The target is a bacterial VRR-NUC domain-containing protein.

Target sequence: MARIPKHMNGGHDQVVKKLAGQLKQDGWQVKADLPNRKQPDPIGKKGRIPDIQATKLGRNKLIEVETPSTVNSHREQASTFRRSAAQKKNASFDLVLADDD

Starting nanobody, numbered sequentially along the chain: QVQLQESGGGLVQAGGSLRLSCAASAALSGFSDVGWYRQAPGKERAAAAAANENGNTWAADSVKGRFTISRDNAKNTVYLQMNSLKPEDTAVYYCAAIPLYDENKQYWGQGTQVTVSS

Modelled complex:
């Protein structure tokens, strides 16, 4: 199981919770932008918070969860995370689609 | 099953140096990443330093410039050179490795204690 899926059933926060749980199960240390959770680190000049930051040794995954209704309006956020990950040798960025309400 | 065995831990004064070793029961070329985690009392285990199969290295900000990871492929051994040690570096240090074919797997050593006295 090497790749994060492109789509997951459920709303935004439901998908964030499910994906964070799967990463923890796979041995990643996970920060998620959810109530009562450790928050991921801010990224870029605007201090954007990714939905998920997961680490394993020196690897760093950033994951953003969007819905069809939000994916276009959030393109700048996703681009910031994608560029941040691309500048690091051991980092990656994934976008996962959730369902609209 | 891959076994990882740490050695070289101990008591050292602040400002001192220590070198940890991690002997692997399999060739290091079978791992995409090798490295070290540490867990201080009352804290979560956190990655300290790592190297990938291409020779690129990473170190956490808290140890950058002080800790250096290296490998000896002939001995199947990974080293962590720790310089300018601080009391905050006191922790159990664990060797860890990710197999080349499955990033969701991780092998762990049993840990070695490093204690830095002020």
């Amino acid at each position: 199981m090497a790749r994060i899926p492109k789509h997951m059933n459920g709303g935004h926060d439901q998908v964030v919770k499910k994906l964070a749980g799967q990463l923890k199960q796979d041995g990643w240390q996970v920060k998620a932008d959810l109530p009562n959770r450790k928050q991921p680190d801010p990224i870029g000049k605007k201090g954007r918070i990714p939905d998920i930051q997961a680490t394993k040794l020196g690897r760093n995954k950033l994951i953003e969860v969007e819905t069809p209704s939000t994916v276009n309006s959030h393109r700048e956020q996703a681009s910031t995370f994608r560029r941040s990950a691309a500048q690091k040798k051991n980092a990656s960025f994934d976008l996962v689609l959730a369902d609209d309400d | 099953q891959v076994q990882l065995q740490e050695s070289g831990g101990g008591l050292v004064q602040a400002g001192g140096s220590l070198r940890l070793s991690c002997a692997a029961s399999a060739a290091l070329s079978g791992f995409s990443d090798v490295g070290w985690y540490r867990q201080a009392p009352g804290k979560e285990r956190a990655a300290a330093a790592a190297a990938n199969e291409n020779g690129n290295t990473w170190a956490a900000d808290s140890v950058k410039g002080r800790f250096t990871i290296s490998r000896d492929n002939a001995k199947n051994t990974v080293y962590l050179q720790m310089n300018s040690l601080k009391p905050e570096d006191t922790a159990v240090y664990y060797c860890a490795a990710i197999p080349l074919y499955d990033e969701n797997k991780q092998y762990w050593g049993q840990g070695t204690q490093v204690t830095v006295s002020s």

All structures and binding outcomes here are computed, and none is measured in an experiment.

The first candidate puts tyrosine in place of the binder's Val34, glutamate in place of Ala50 and glutamine in place of Asn104. It is a poorer predicted binder than the starting design, and no reliable complex is modelled. Originally, Val34 in CDR1 grazes the target's Leu57, and Ala50 in CDR2 rests against it. Asn104 in CDR3 touches the target's Asp26 and hydrogen bonds with Met1 and Lys56. A bulky ring or a charge beside the leucine could be costly, but the three effects cannot be separated.

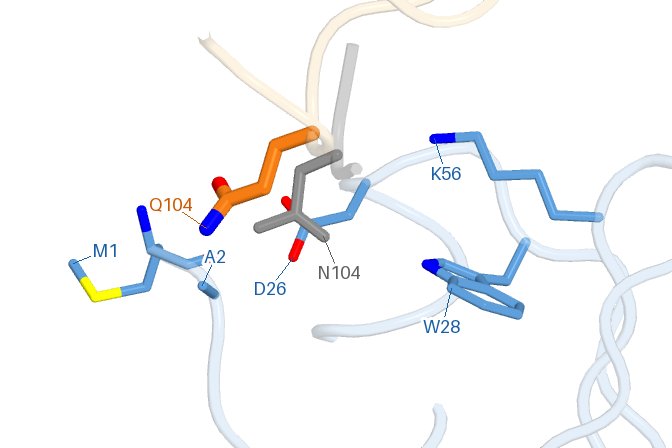
Gln104, overlaid on the earlier pose, is shown with the target's Met1, Asp26 and Lys56, with the old side chain gray, the new one orange and the target blue. Here and below, any dashes link polar atoms that lie close in one sampled model; the discussion ignores those that don't recur across predictions.

Next, the binder's CDR3 receives proline in place of Ile98, tyrosine in place of Glu103 and histidine in place of Asn104. Predicted affinity falls, again without a dependable pose. Ile98 normally lies against the target's Lys56 and Leu57, while Glu103 forms salt bridges with the target's Arg59 and Lys61. Tyrosine cannot supply that negative charge, and proline restricts the backbone, so either may contribute. The starting design remains the best so far.

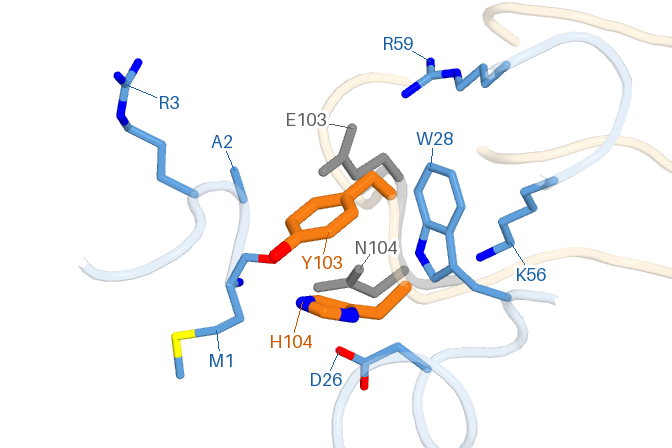
Tyr103 and His104 are overlaid on the earlier pose with the target's Met1, Asp26, Lys56 and Arg59.

Aspartate in place of the binder's Asn54 is predicted to be tolerated, with essentially no change. Neither side chain makes lasting contact with the target from this CDR2 position, which probably explains why the added charge matters so little. The mutation is not kept.

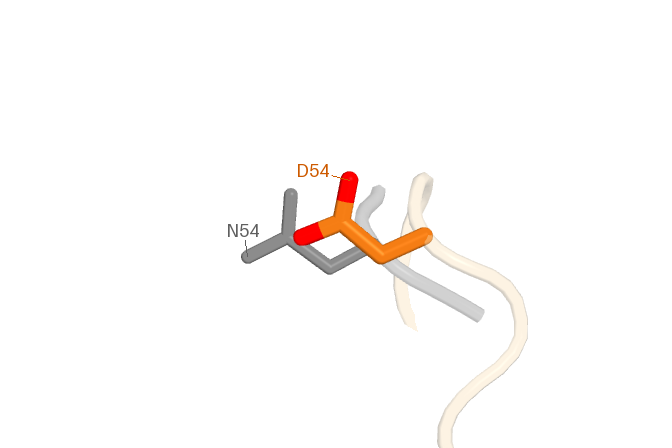
Aspartate replaces Asn54, with no target residue near enough to draw.

With valine in place of Ala97 and leucine in place of Gln106, both in CDR3, the nanobody is a better predicted binder. Position 97 has no persistent contact before or after. At position 106, leucine lies against the target's Lys56, as glutamine did. Lysine has a long hydrocarbon stem beneath its charged tip, and a nonpolar neighbour may suit that stem, although the gain cannot be assigned to either mutation alone. Both carry forward in what is now the best design so far.

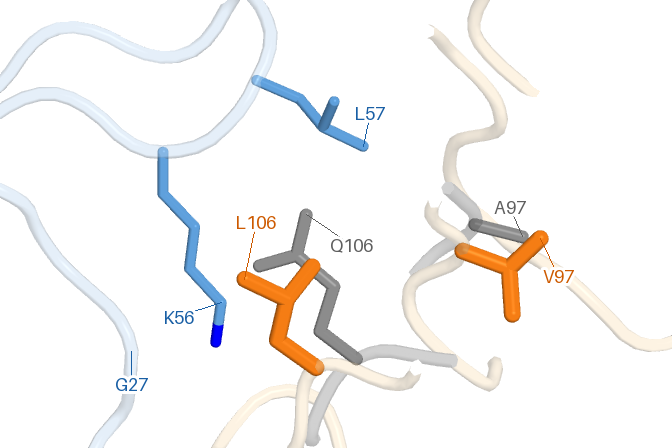
Leu106 and Val97 are shown with the target's Gly27, Lys56 and Leu57.

Phenylalanine in place of the binder's Trp58 is predicted to be advantageous. Both rings sit against the target's Gly58, where the absence of a side chain lets a flat group approach the backbone. Nearby in CDR2, the binder's Asn52 recovers a hydrogen bond to the target's Asn90, and Asn56 recovers its contact with the target's Lys89; both were present in the starting model. The smaller ring may let this loop settle more closely. Phe58 joins Val97 and Leu106 in the best design so far.

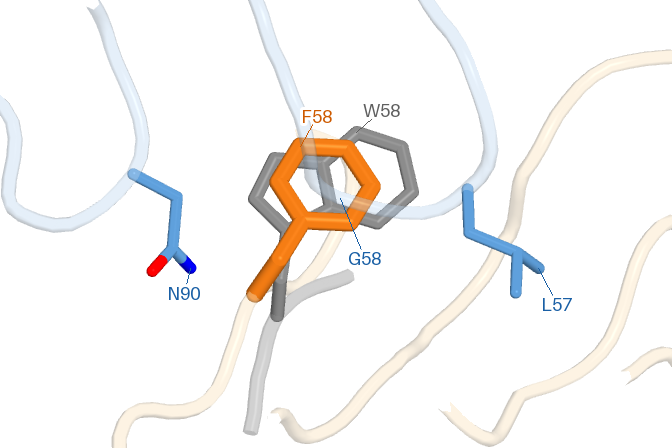
Phenylalanine replaces Trp58 beside the target's Leu57, Gly58 and Asn90.

The next candidate has leucine in place of Asp33 and phenylalanine in place of Ile98. The predicted effect is strongly negative, and the binder's placement becomes uncertain. In the best design so far, Asp33 in CDR1 forms a salt bridge with the target's Arg59, and Ile98 fits against the target's Lys56, Leu57 and Arg59. Leucine removes a charge partner for the arginine, while phenylalanine may crowd the same patch.

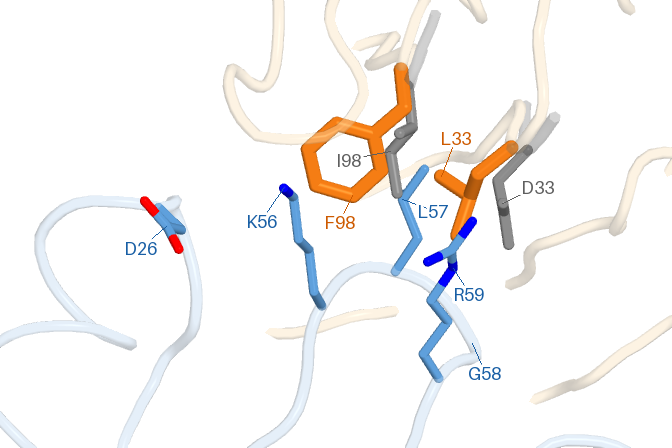
Phe98 and Leu33 are overlaid on the earlier pose with the target's Lys56, Leu57 and Arg59.

Glutamine in place of Asn56, threonine in place of Phe58 and methionine in place of Ile98 together make a much poorer predicted binder. Each keeps its predecessor's partners on the target: Lys89 for position 56, Gly58 for position 58, and Lys56, Leu57 and Arg59 for position 98. The binder's Asp33 gains contact with the target's Leu57, but its Lys105 loses a backbone hydrogen bond to the target's Lys56. These shifts hardly account for so large a drop. Threonine's smaller surface or methionine's flexibility may give a looser fit against the same partners.

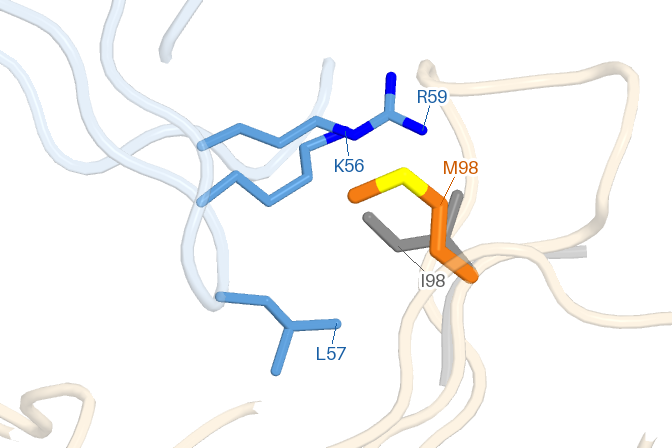
Methionine replaces Ile98 next to the target's Lys56, Leu57 and Arg59.

Predicted affinity falls with tyrosine in place of the binder's Asn104. In the best design so far, the asparagine rests on the target's Asp26. Tyrosine instead lies against the target's Met1 and Ala2 and hydrogen bonds to the backbone of Ala2. The new contacts apparently do not make up for leaving Asp26, perhaps because a chain end tends to be mobile and offers little firm support. Asn104 stays.

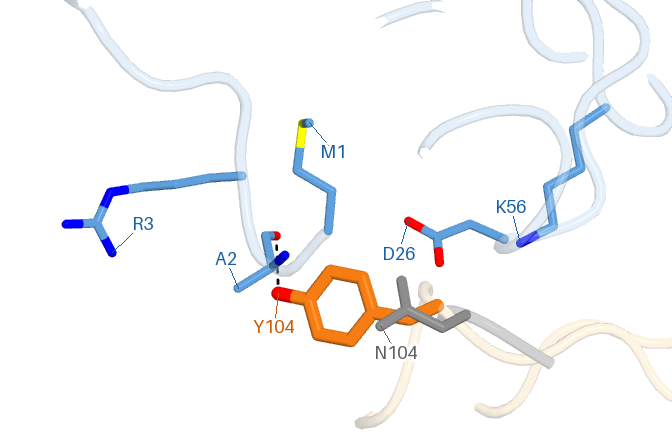
Tyrosine replaces Asn104 near the target's Met1, Ala2 and Asp26.

Aspartate in place of the binder's Gly35 is predicted to be severely damaging, and no convincing pose remains. The glycine, in CDR1, only brushes the target's Leu57. Since this mutation comes alone, the loss belongs to it. A likely reason is that glycine leaves room for the leucine, whereas aspartate pushes a charged group toward a nonpolar surface. A residue can matter even when it makes little contact.

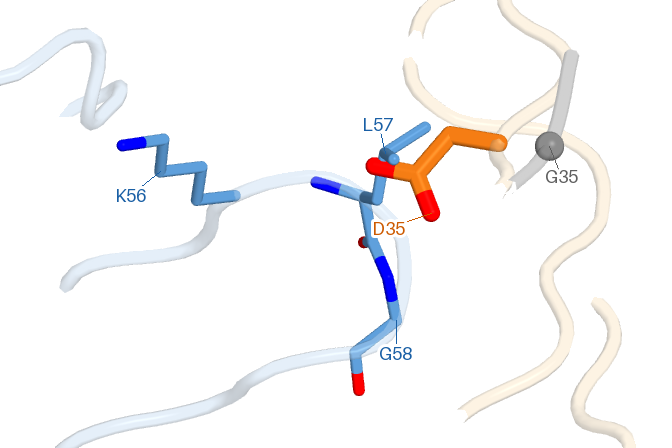
Asp35 is overlaid on the earlier pose with the target's Lys56, Leu57 and Gly58.

Valine in place of the binder's Ala96 leaves predicted affinity about where it was. Both residues touch the target's Leu57 from the base of CDR3. Elsewhere, the binder's Ile98 loses contact with the target's Arg59, and Lys105 loses its backbone hydrogen bond to the target's Lys56. Any benefit from extra nonpolar surface may be offset by those losses, and alanine is retained.

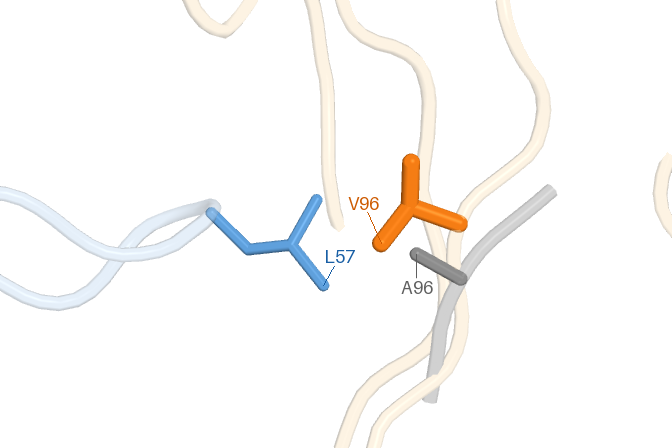
Valine replaces Ala96 beside the target's Leu57.

Another candidate combines leucine in place of Ala50, valine in place of Ile98 and phenylalanine in place of Leu106. Predicted affinity falls steeply, and the complex cannot be modelled with confidence. All three original residues touch the target's Leu57, and Ile98 and Leu106 also lie against the target's Lys56. The replacements are all nonpolar, which points to shape as the problem: two grow and one shrinks around the same leucine.

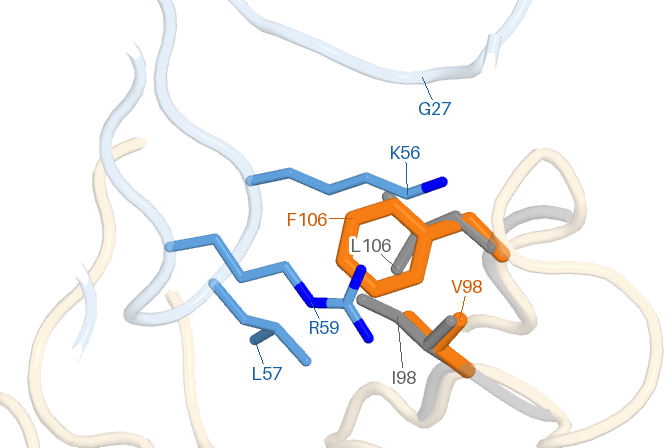
Phe106 and Val98 are overlaid on the earlier pose with the target's Lys56, Leu57 and Arg59.

The predicted effect is positive for arginine in place of Glu53, aspartate in place of Asn54 and alanine in place of Leu100. None of these binder positions, two in CDR2 and one in CDR3, holds a sustained contact with the target before or after. The binder's Asn104 does gain packing against the target's Met1, but the contacts offer little explanation, and an indirect effect on loop shape is only a possibility. Asp54 alone was neutral in the starting design, so the other mutations or the combination may be responsible. All three are added to the best design so far.

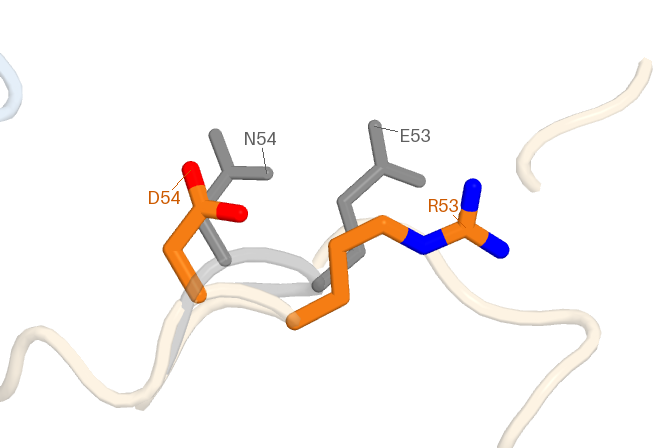
Arginine replaces Glu53 and aspartate replaces Asn54, with no target residue within drawing range.

Glutamine in place of Phe58 and glutamine in place of Glu103 yield a poorer predicted binder. Gln58 still touches the target's Gly58, though without a flat ring. Gln103 keeps the backbone hydrogen bond to the target's Lys56, but the salt bridge to the target's Arg59 becomes a hydrogen bond from an uncharged side chain. The binder's Asn104 also loses its hold on the target's Met1 and Ala2. Glutamine has nearly the shape of glutamate, so the result suggests that charge matters here, although the lost ring could also be to blame.

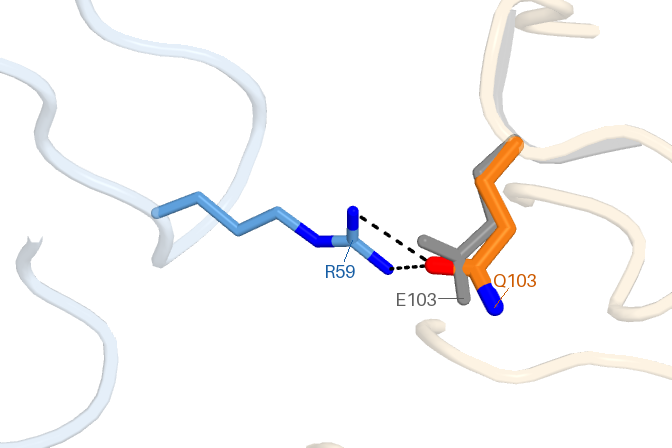
Glutamine replaces Glu103 next to the target's Arg59.

Lysine in place of Gly35, arginine in place of Phe58 and valine in place of Ile98 are predicted to be highly damaging as a set. No trustworthy pose emerges. The mutations put long, positive side chains where the binder met the target's Leu57 and Gly58, in a loop already bearing the positive Lys56 and Arg59, and they trim the nonpolar contact at position 98. Together with the aspartate result, this fits the idea that position 35 has little room for a charged side chain of either sign.

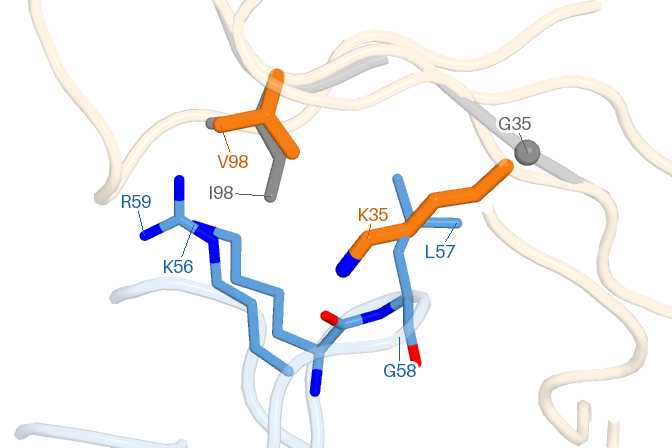
Val98 and Lys35 are overlaid on the earlier pose with the target's Lys56, Leu57, Gly58 and Arg59.

With leucine in place of Ser32, valine in place of Ile98 and valine in place of Leu106, the candidate is a far poorer predicted binder, and its pose is unreliable. Ser32 in CDR1 normally hydrogen bonds to the target's Arg59, which a leucine side chain cannot do. The valines shorten the side chains that cover the target's Lys56 and Leu57. Each candidate with Val98 has fared badly, but always alongside other mutations, so its own cost is unknown.

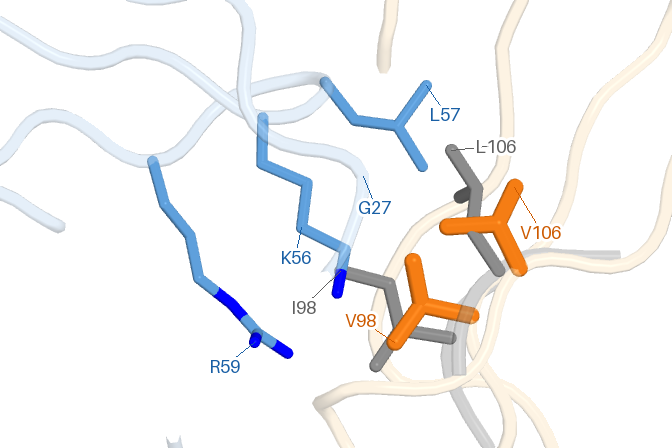
Val98 and Val106 are shown with the target's Lys56, Leu57 and Arg59.

Predicted affinity drops sharply when CDR3 takes serine in place of Val97, proline in place of Ile98 and isoleucine in place of Glu103. The modelled binder has no well-defined placement. Val97 makes only glancing contact with the target's Leu57, but Ile98 spans the target's Lys56, Leu57 and Arg59, and Glu103 pairs with that arginine. Losing nonpolar packing and a salt bridge together, perhaps with a distorted backbone, is a plausible cause.

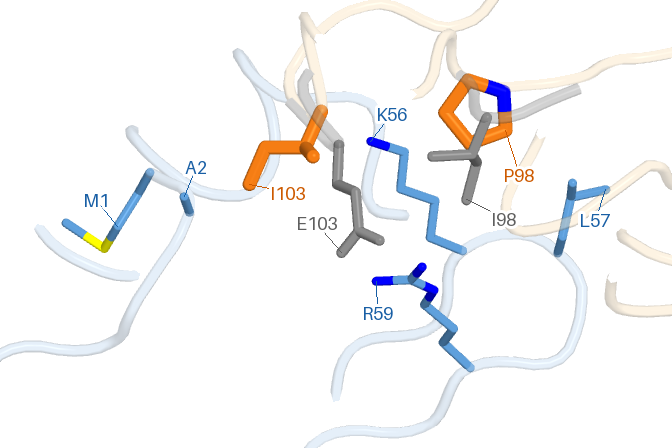
Ile103 and Pro98 are overlaid on the earlier pose with the target's Lys56, Leu57 and Arg59.

Isoleucine in place of Asp33 and serine in place of Ala50 have a large negative predicted effect, leaving no credible model of the complex. The first mutation removes a salt bridge to the target's Arg59, and the second sets a hydroxyl group where a methyl group met the target's Leu57. The arginine is thus offered a nonpolar neighbour and the leucine a polar one, and either mismatch could explain the result.

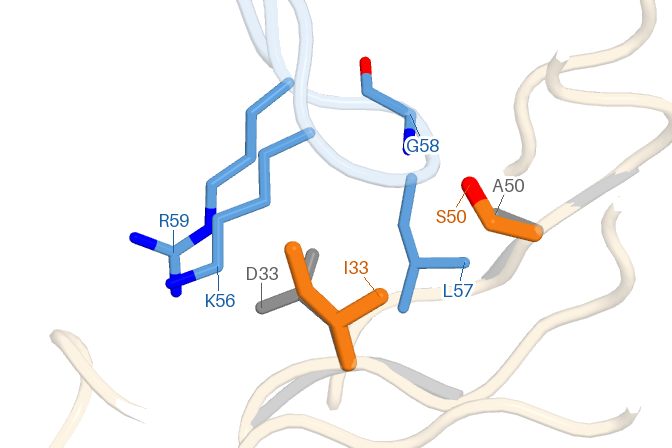
Ile33 and Ser50 are overlaid on the earlier pose with the target's Leu57 and Arg59.

Arginine in place of Glu103 and arginine in place of Lys105 make the nanobody a much poorer predicted binder. Both positions keep their hydrogen bonds to the target's Lys56, which use the binder's backbone. However, Arg103 now holds a positive charge close to the target's Arg59, where there had been a salt bridge. The binder's Ser32 and Ile98 lose their contacts with that arginine, and Asn104 loses its hydrogen bond to the target's Met1. Repulsion at position 103 is the likeliest cause, since the change at 105 preserves charge, though neither is tested alone.

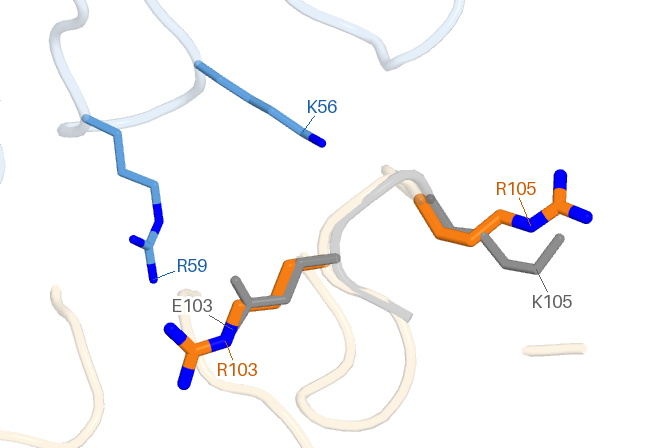
Arg103 and Arg105 are shown with the target's Lys56 and Arg59.

Alanine in place of Asp33, threonine in place of Val34 and alanine in place of Phe58 are together predicted to be very damaging, and the pose is again uncertain. The binder gives up a carboxylate facing the target's Arg59 and the ring covering the target's Gly58, while its light contact with the target's Leu57 turns more polar. The small alanines are unlikely to clash, so missing interactions seem the more probable explanation.

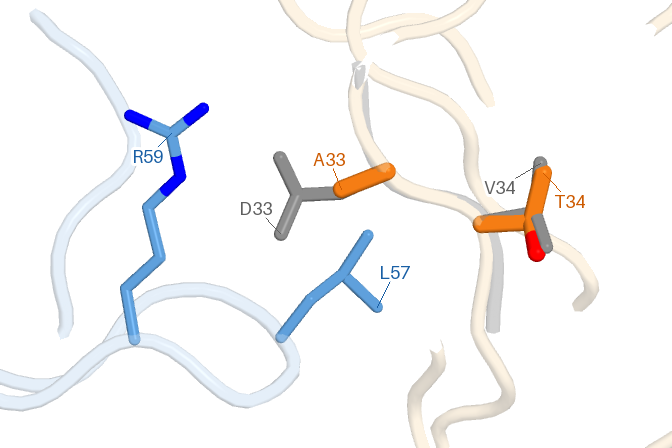
Ala33 and Thr34 are overlaid on the earlier pose with the target's Leu57 and Arg59.

The best design overall carries Arg53, Asp54, Phe58, Val97, Ala100 and Leu106. It is a far better predicted binder than the starting nanobody, and its modelled interface is moderately confident.

Final sequence: QVQLQESGGGLVQAGGSLRLSCAASAALSGFSDVGWYRQAPGKERAAAAAANRDGNTFAADSVKGRFTISRDNAKNTVYLQMNSLKPEDTAVYYCAVIPAYDENKLYWGQGTQVTVSS

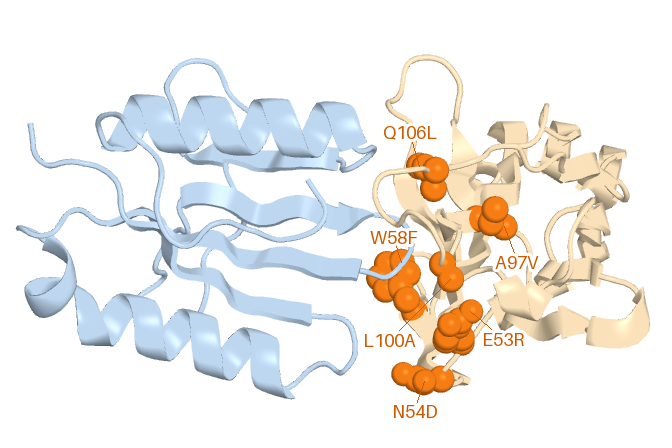
The final complex has the target in pale blue and the binder in pale orange, with side chains that differ from the start as orange spheres.

The predictions favor a binder that fits closely around the target's Lys56, Leu57, Gly58 and Arg59. The leucine is surrounded by the binder's framework residues Tyr37 and Ala47, together with Ala50, Ile98 and Leu106, and Tyr37 also hydrogen bonds to its backbone. The target's Lys56 takes nonpolar packing from Ile98 and Leu106 and hydrogen bonds from the backbone of Glu103 and Lys105. For the target's Arg59, the models prefer acidic side chains at binder positions 33 and 103, supported by a hydrogen bond from Ser32. Over the target's Gly58, phenylalanine does better than tryptophan.

At the edges, the favored design keeps small amides: Asn52 and Asn56 facing the target's Asn90 and Lys89, and Asn104 facing its Met1, Ala2 and Asp26. The backbone of the binder's Arg45 also hydrogen bonds to the target's Gln29.

The clearest things to avoid, each tested alone, are aspartate in place of Gly35 and tyrosine in place of Asn104. With less certainty, because the mutations come in groups, the predictions also argue against removing or reversing the negative charges near the target's Arg59, losing the ring at binder position 58, reshaping Ile98, or replacing Ala50 with a larger or polar residue.